A cysteine lies on a helix of the type III effector maj, within a surface that mixes aromatic side chains with arginines and takes in the start of the chain. A 77-residue minibinder was modeled against this surface. All structures here were computed, so every effect on binding is a prediction and none is a measurement.

Target: MAAIEKQYLYTPKAFSCGKVASPADKNQGSAKLFSFAKLNKLSKDTTLQCFGRYYREDVLKNPSGADHGNIRNFMEFGWDGVSFPDGLALKEK

Starting binder: SESEEEELLEFLEKKLEELINEYPEFFDDEDEPSLKKVVKSIAKEISDKKKAEILLEIIIEKHIDAFRKKYFGGEDD

This is the structural model for those sequences.
Amino acid sequence: MAAIEKQYLYTPKAFSCGKVASPADKNQGSAKLFSFAKLNKLSKDTTLQCFGRYYREDVLKNPSGADHGNIRNFMEFGWDGVSFPDGLALKEK
Amino acid sequence: SESEEEELLEFLEKKLEELINEYPEFFDDEDEPSLKKVVKSIAKEISDKKKAEILLEIIIEKHIDAFRKKYFGGEDD
């Protein structure tokens, strides 16, 4: 995707969301989304909407499910539950 | 303003259509209506056209990666 590469440097980064921890070689699409949303101060609700049908269908329609751990934990804990111990995965160039 | 939001929405919807047409094998009939709802949410909160386009690209990349994992590689591999 050309626009992101022109404006941001991506570096794989570990992060946690609530009770789910992701190492730097896992869930990097979510690392990019959370990094972008945090840098640009997106609300919790808008960030949830960015997960699209994974949030609206898979998570909301199956509240007792175990899939999509980062989405489910972001729903519960919000931005307070998001941590990048080694820094965000995106840095503005 | 409502005029600036509508212009951004049109821009993002056009970019969404371009991305779907570029990667048609990764989108079913239910994906485009769902993603149009996402685009509306982006247009309401982000006013910077370049940032909104970047967020849409992040969302589409995640969708393509999730599709590939579901059909070709499983979890993270």

In the starting model, the binder's third helix ran past the target's Met1, Ile4, Phe36 and Cys50, while its second helix faced the target's Thr46, Arg53 and Arg56. Each trial changed residues of the parent, meaning the best binder up to that point, and was compared with it.

Trial 1, Glu57→Asp + Ile60→Phe + Ala66→Glu, was predicted to bind far worse. In the third helix, Glu57 had hydrogen-bonded to the backbone of target Ala3 and Ile4, whereas the shorter Asp reached only Met1. Phe60 lost isoleucine's contact with that methionine, and Glu66 stayed against target Tyr54. A poorer fit at the target's N-terminus was a plausible cause.

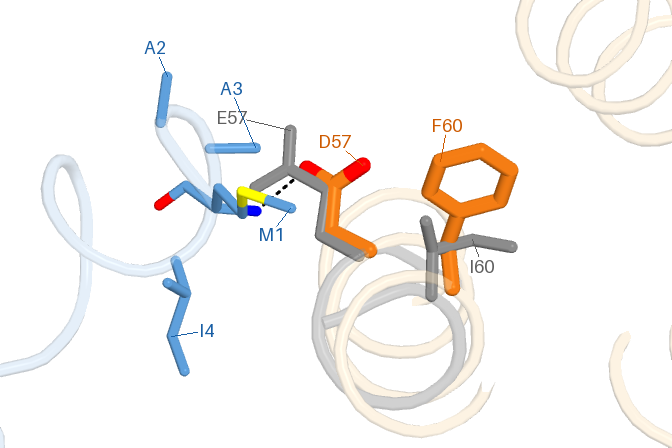
Glu57→Asp + Ile60→Phe near target Met1, Ala3 and Ile4, with old side chains in gray, new ones in orange and target residues in blue. Dashes in these pictures mark polar contacts in a single prediction; the text follows the consensus of the predictions, so the two can differ.

Ser34→Asn + Glu57→Gln gave a binder predicted to bind worse in trial 2. Asn34, in the second helix, touched target Arg56 without serine's hydrogen bonds. Gln57 only grazed the N-terminus, and the binder shifted. Glutamine has glutamate's length but no charge, which hinted that the carboxylate mattered: the exposed backbone NH groups at the start of a helix suit a negative partner.

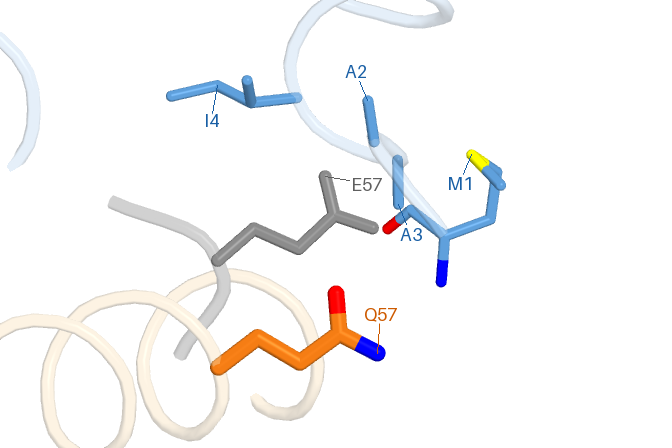
Glu57→Gln beside target Met1, Ala3 and Ile4.

With Glu57→Arg + Lys62→Glu, trial 3 was predicted to bind far worse. Arginine cannot accept hydrogen bonds from backbone NH groups, and it merely rested on target Met1. Farther along the third helix, Lys62 had lain against target Gly29, Ser30 and Phe51, but Glu62 kept only Gly29. Either charge reversal could have been costly.

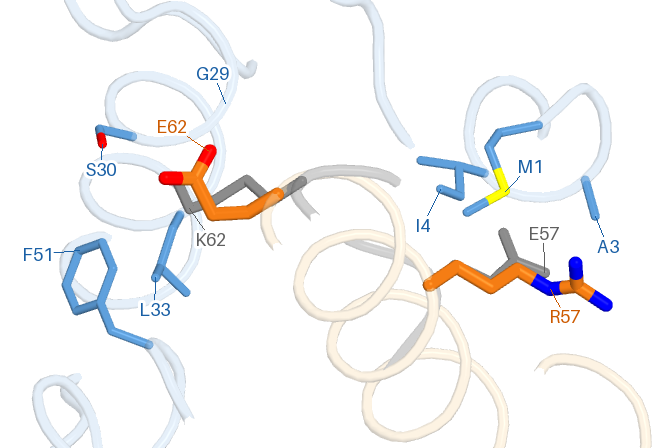
Lys62→Glu + Glu57→Arg with target Met1, Ala3, Ile4, Gly29, Ser30 and Phe51.

Trial 4 combined Asp28→Tyr + Ile54→Gly + Ile60→Ser and was predicted to bind far worse. No reliable placement of the binder emerged, so only the old contacts could be read. Asp28, in a loop, had paired with target Arg53, and Ile60 had touched Met1. Ile54 had nestled among target Ala3, Ile4, Gln7, Tyr8 and Phe36; glycine would leave that space empty and could also loosen the third helix.

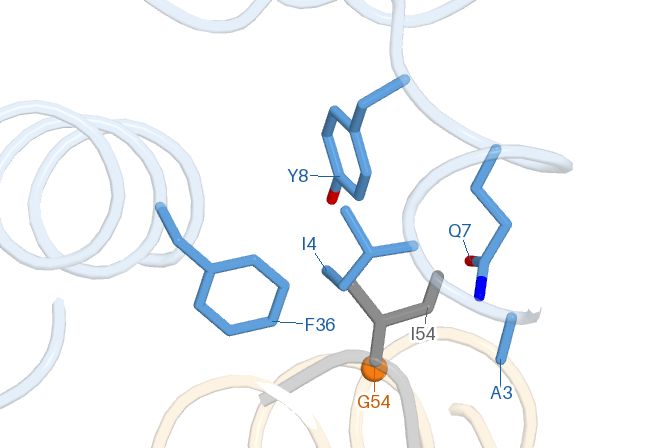
Ile54→Gly amid target Ala3, Ile4, Gln7, Tyr8 and Phe36.

Val38→Leu + Glu57→Leu, in trial 5, was predicted to bind worse. In the second helix, Leu38 reached target Gln49 and Cys50, which valine had only brushed. Leu57 touched target Ala3 but could not hydrogen-bond, and the binder moved. The added nonpolar contact apparently did not make up for the polar bonds lost.

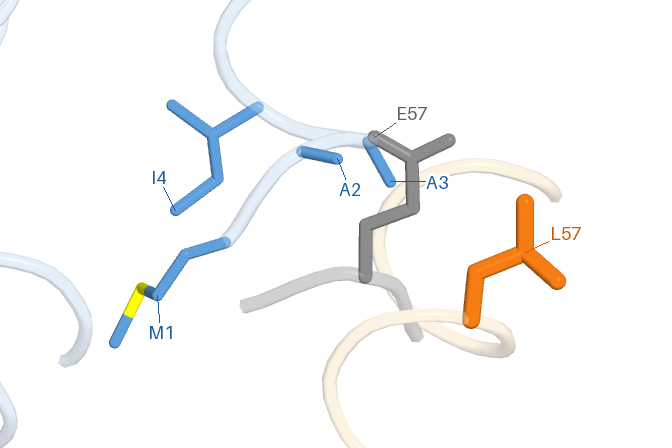
Glu57→Leu next to target Met1, Ala3 and Ile4.

In trial 6, Lys51→Met + Ala66→Gly was predicted to bind worse. Early in the third helix, methionine traded lysine's hydrogen bond to target Asn40 for contact with Gln7 and Phe36. Gly66 all but lost touch with target Tyr54. The missing bond and glycine's weak preference for helices were both possible reasons.

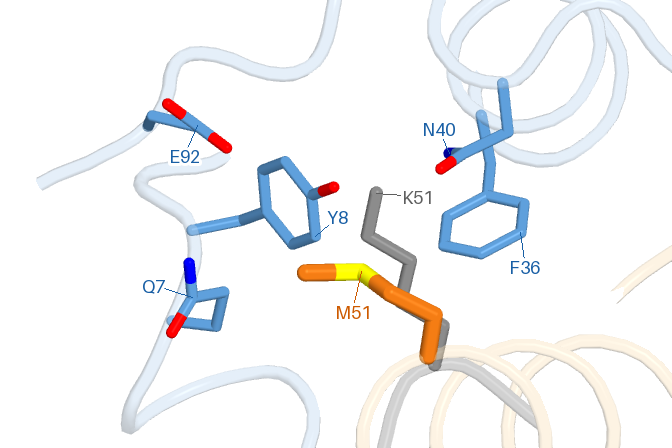
Lys51→Met among target Gln7, Phe36 and Asn40.

The Glu45→Asp + Ile58→Leu variant of trial 7 was predicted to bind far worse. Asp45, late in the second helix, preserved the hydrogen bonds to target Ser43 and Thr46, though it no longer touched Leu42. Ile58 had sat against target Ile4, Lys32, Leu33 and Phe36, while Leu58 found no lasting partner. That larger loss suggested that side-chain shape mattered at position 58, since the two isomers are similarly hydrophobic.

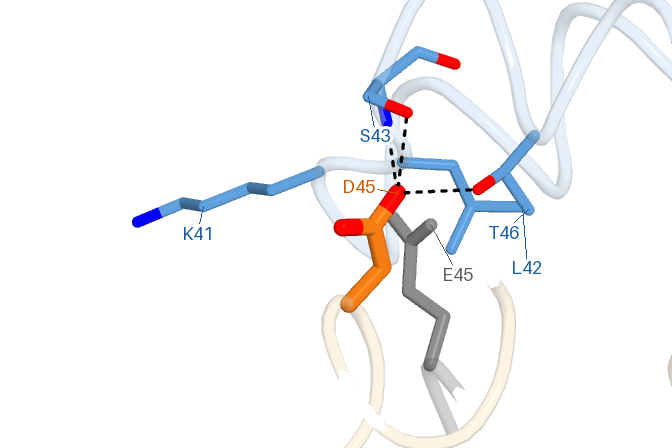
Glu45→Asp beside target Leu42, Ser43 and Thr46.

Trial 8, Leu19→Tyr + Lys62→Met + Ala66→Asn, was predicted to bind better. Tyr19, in the first helix, kept the contact with target Met1. Met62 settled against target Leu33, Phe51 and Tyr54, a nonpolar setting suited to a flexible, uncharged chain. Asn66 stayed beside Tyr54 and added hydrogen bonds to target Arg53 and Asp58, as an amide can both accept and donate. The credit could not be divided, and all three changes were carried into the new parent.

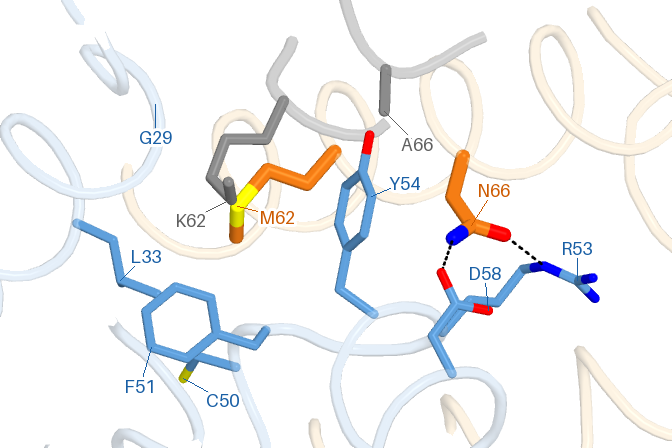
Lys62→Met + Ala66→Asn with target Leu33, Phe51, Arg53, Tyr54 and Asp58.

Asp31→Arg + Ser34→Arg + Glu45→Arg, all in the second helix, left trial 9 predicted to bind far worse. The parent's Asp31 had formed salt bridges with target Arg53 and Arg56, and these vanished. Arg34 came close to the like-charged Arg53, and Arg45 lost the bonds to target Ser43 and Thr46. In a shifted pose, Arg34 paired with the target's Glu57 and Arg45 with the target's Asp45, seemingly poor compensation for bringing positive charge to a basic patch.

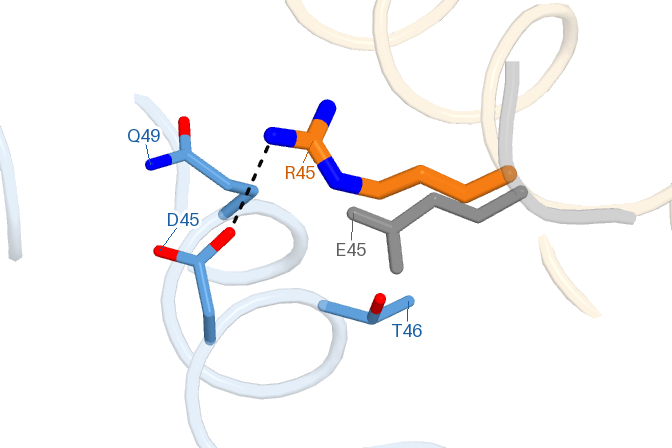
Glu45→Arg near target Asp45, Thr46 and Gln49, with the old binder laid onto the new pose.

For trial 10, Lys50→Leu + Glu57→Ile, the design was predicted to bind worse. Leu50, in the third helix, touched target Gln7 just as lysine had. Ile57 leaned on target Ile4 but gave up the backbone hydrogen bonds, again pointing to the glutamate as the likelier loss.

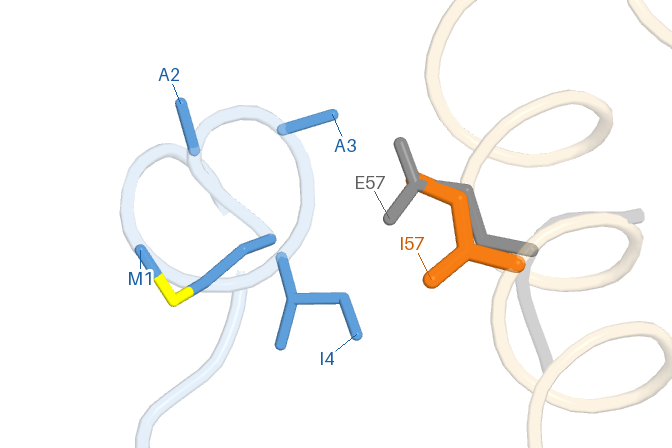
Glu57→Ile beside target Met1, Ala3 and Ile4.

Trial 11 introduced Glu45→Arg + Ile46→Val + Ile59→Ala and was predicted to bind worse. Arg45 left target Ser43 and Thr46 for Lys41 as the binder shifted. Val46, in the loop before the third helix, no longer reached target Phe36 and Leu42, and Ala59, within that helix, fell short of Cys50. The smaller side chains probably left this nonpolar surface less well covered.

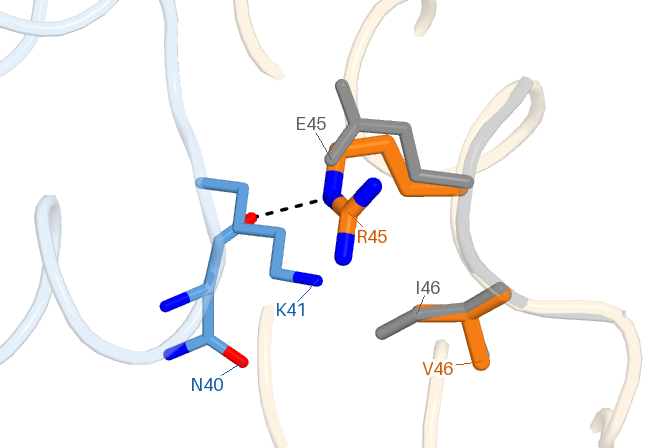
Glu45→Arg + Ile46→Val near target Asn40 and Lys41, with the old binder superimposed on the new pose.

Glu45→Leu + Ile46→Trp + Lys51→His was predicted to bind about as well as the parent in trial 12. Leu45 exchanged its predecessor's hydrogen bonds for contact with target Leu42. Trp46 left Phe36 and Leu42 and bonded to the backbone of target Asn40. His51 kept a bond to Asn40 but lost lysine's salt bridge with target Glu92. Gains may have offset losses in the shifted pose, so Glu45 was not indispensable. The parent was retained.

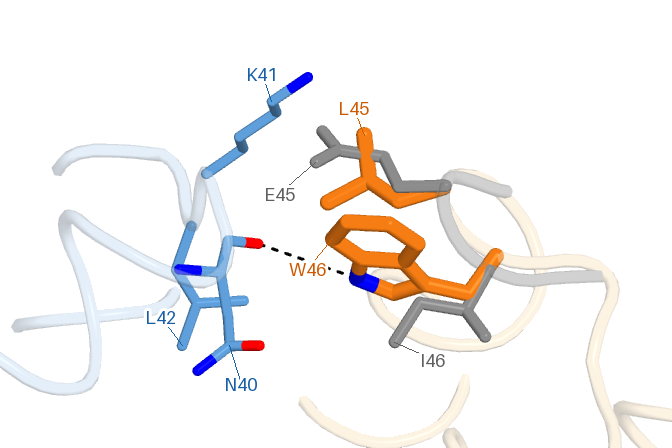
Glu45→Leu + Ile46→Trp by target Asn40, Lys41 and Leu42, with the old binder overlaid on the new pose.

Trial 13, with Val38→Gln + Leu55→Val + Ile58→Tyr, was predicted to bind far worse. Gln38 drew back from target Gln49, while Val55, in the third helix, still met Phe36 and Cys50. Tyr58 kept most of isoleucine's partners and extended to target Met1 and Cys50. These contacts did not readily explain so large a drop, though the bulky ring may have fitted poorly; elsewhere, binder Asp31 lost its salt bridge with target Arg53.

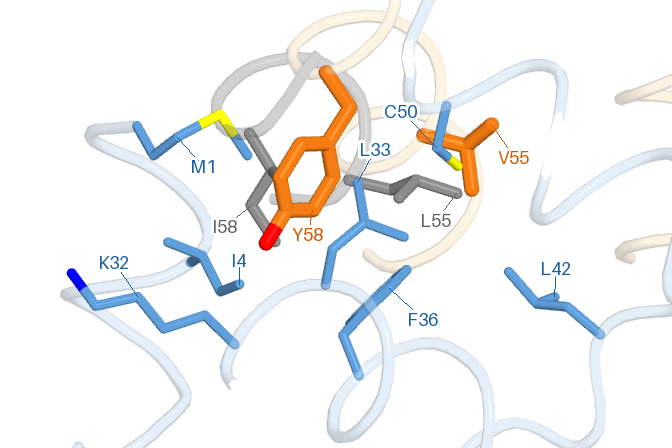
Ile58→Tyr + Leu55→Val against target Met1, Ile4, Leu33, Phe36 and Cys50.

After Val38→Ile + Met62→Lys + Asn66→His, the binder of trial 14 was predicted to bind far worse. Ile38 still touched target Gln49, and His66 retained the bonds to target Arg53 and Asp58. Lys62 lost contact with target Tyr54 and returned a charge to the neighborhood of Leu33 and Phe51. This supported a role for Met62, although binder Lys70 also lost its salt bridge to target Asp58.

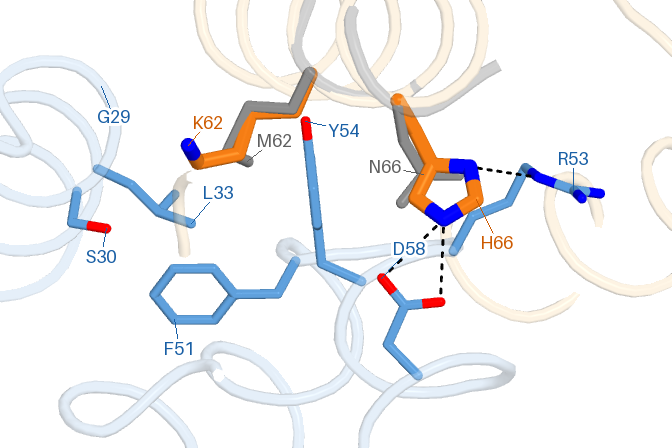
Met62→Lys + Asn66→His with target Leu33, Phe51, Arg53, Tyr54 and Asp58.

Trial 15, Ile59→Leu + His63→Asp, was predicted to bind better. Leu59 maintained the contact with target Cys50. One turn along the third helix, His63 had simply rested against target Arg53, whereas Asp63 hydrogen-bonded to its backbone and formed salt bridges with Arg53 and Arg56. Matching an acid to these arginines was an attractive explanation, but binder Ile42 and Leu55 also gained nonpolar contacts. Both changes passed into the new parent.

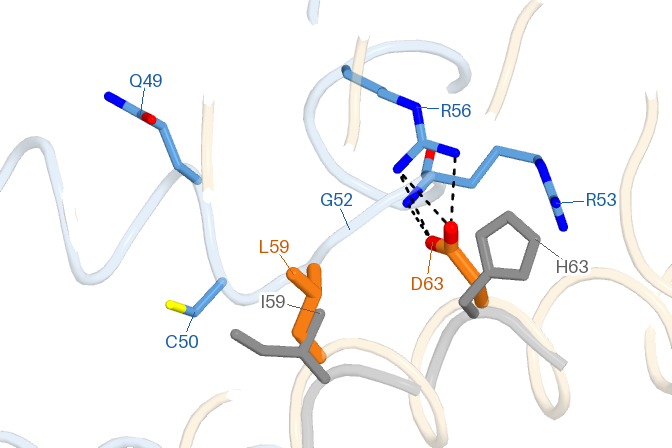
His63→Asp + Ile59→Leu beside target Cys50, Arg53 and Arg56.

Leu59→Ile + Ile60→Tyr + Asp77→Arg, in trial 16, was predicted to bind far worse. Ile59 touched target Gln49 and Cys50, and residue 77, at the binder's tail, hardly engaged the target in either form. Tyr60 lost target Met1, as Phe60 had earlier, suggesting that a ring fitted badly there. Reverting position 59 could also have contributed, since binder Ile42 came away from Cys50.

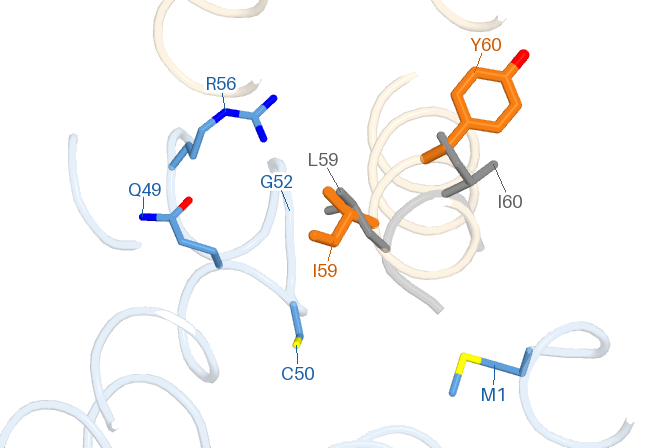
Leu59→Ile + Ile60→Tyr near target Met1, Gln49 and Cys50.

With Ser34→Pro + Ser47→Pro + Phe67→Tyr, trial 17 was predicted to bind much like the parent, which was kept. Pro34 lay against target Arg56 as serine had. Loop position 47 remained clear of the target, and position 67, in the third helix, still only skimmed Arg53. Binder Asp63 lost its salt bridge to Arg53 without evident cost.

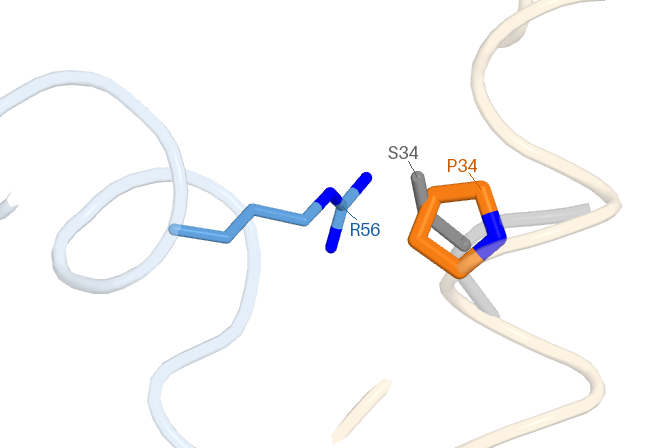
Ser34→Pro next to target Arg56.

Ser41→Leu + Ile54→Val, in trial 18, was predicted to bind neither better nor worse, and the parent stayed. In the second helix, Leu41 replaced a hydrogen bond to target Gln49 with simple contact. Val54 lost target Gln7 but held Ala3, Ile4, Tyr8 and Phe36, so a smaller branched side chain appeared sufficient. The salt bridge from binder Asp63 to target Arg53 again dropped out.

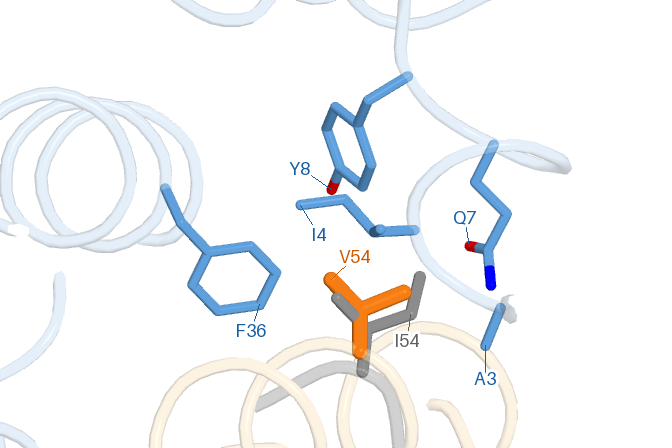
Ile54→Val amid target Ala3, Ile4, Gln7, Tyr8 and Phe36.

The best design overall came from trial 15 and carried Leu19→Tyr + Ile59→Leu + Lys62→Met + His63→Asp + Ala66→Asn. It was predicted to bind far better than the starting binder, with a confidently modeled interface.

Final binder: SESEEEELLEFLEKKLEEYINEYPEFFDDEDEPSLKKVVKSIAKEISDKKKAEILLEILIEMDIDNFRKKYFGGEDD

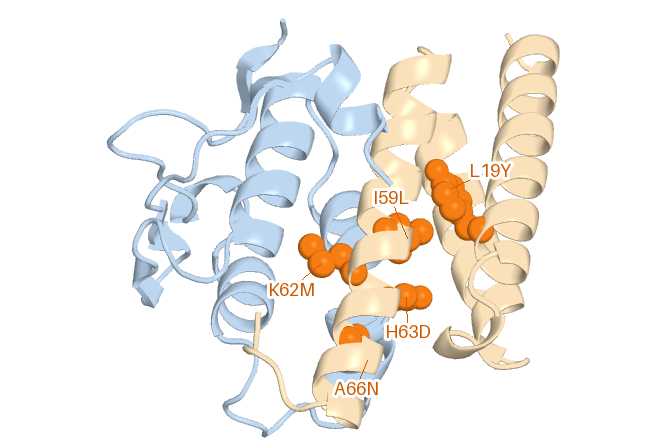
The whole final complex, with the target in pale blue, the binder in pale orange and side chains that differ from the start as orange spheres.

Because changes always came in groups, preferences at single positions remained inferences. The predictions favored a third helix that laid aliphatic side chains along the target's Ile4, Leu33, Phe36 and Cys50: isoleucine or valine at binder position 54, leucine at 55 and 59, and isoleucine at 58. They also favored Met62 against target Phe51 and Tyr54, Ile60 against Met1, and Glu57 at the N-terminal backbone; every design that replaced Glu57 was predicted to bind worse.

Around target Arg53, Arg56 and Asp58, the favored binder offered acids at 31 and 63 and a hydrogen-bonding asparagine at 66. Glu45 suited target Ser43 and Thr46, although leucine was tolerated alongside neighboring changes, and positions 41, 47 and 67 allowed some freedom. The predictions argued against positive charge facing the arginines, a charged residue at 62, aromatic rings at 58 or 60, and cutting positions 54, 59 or 66 down to their smallest side chains.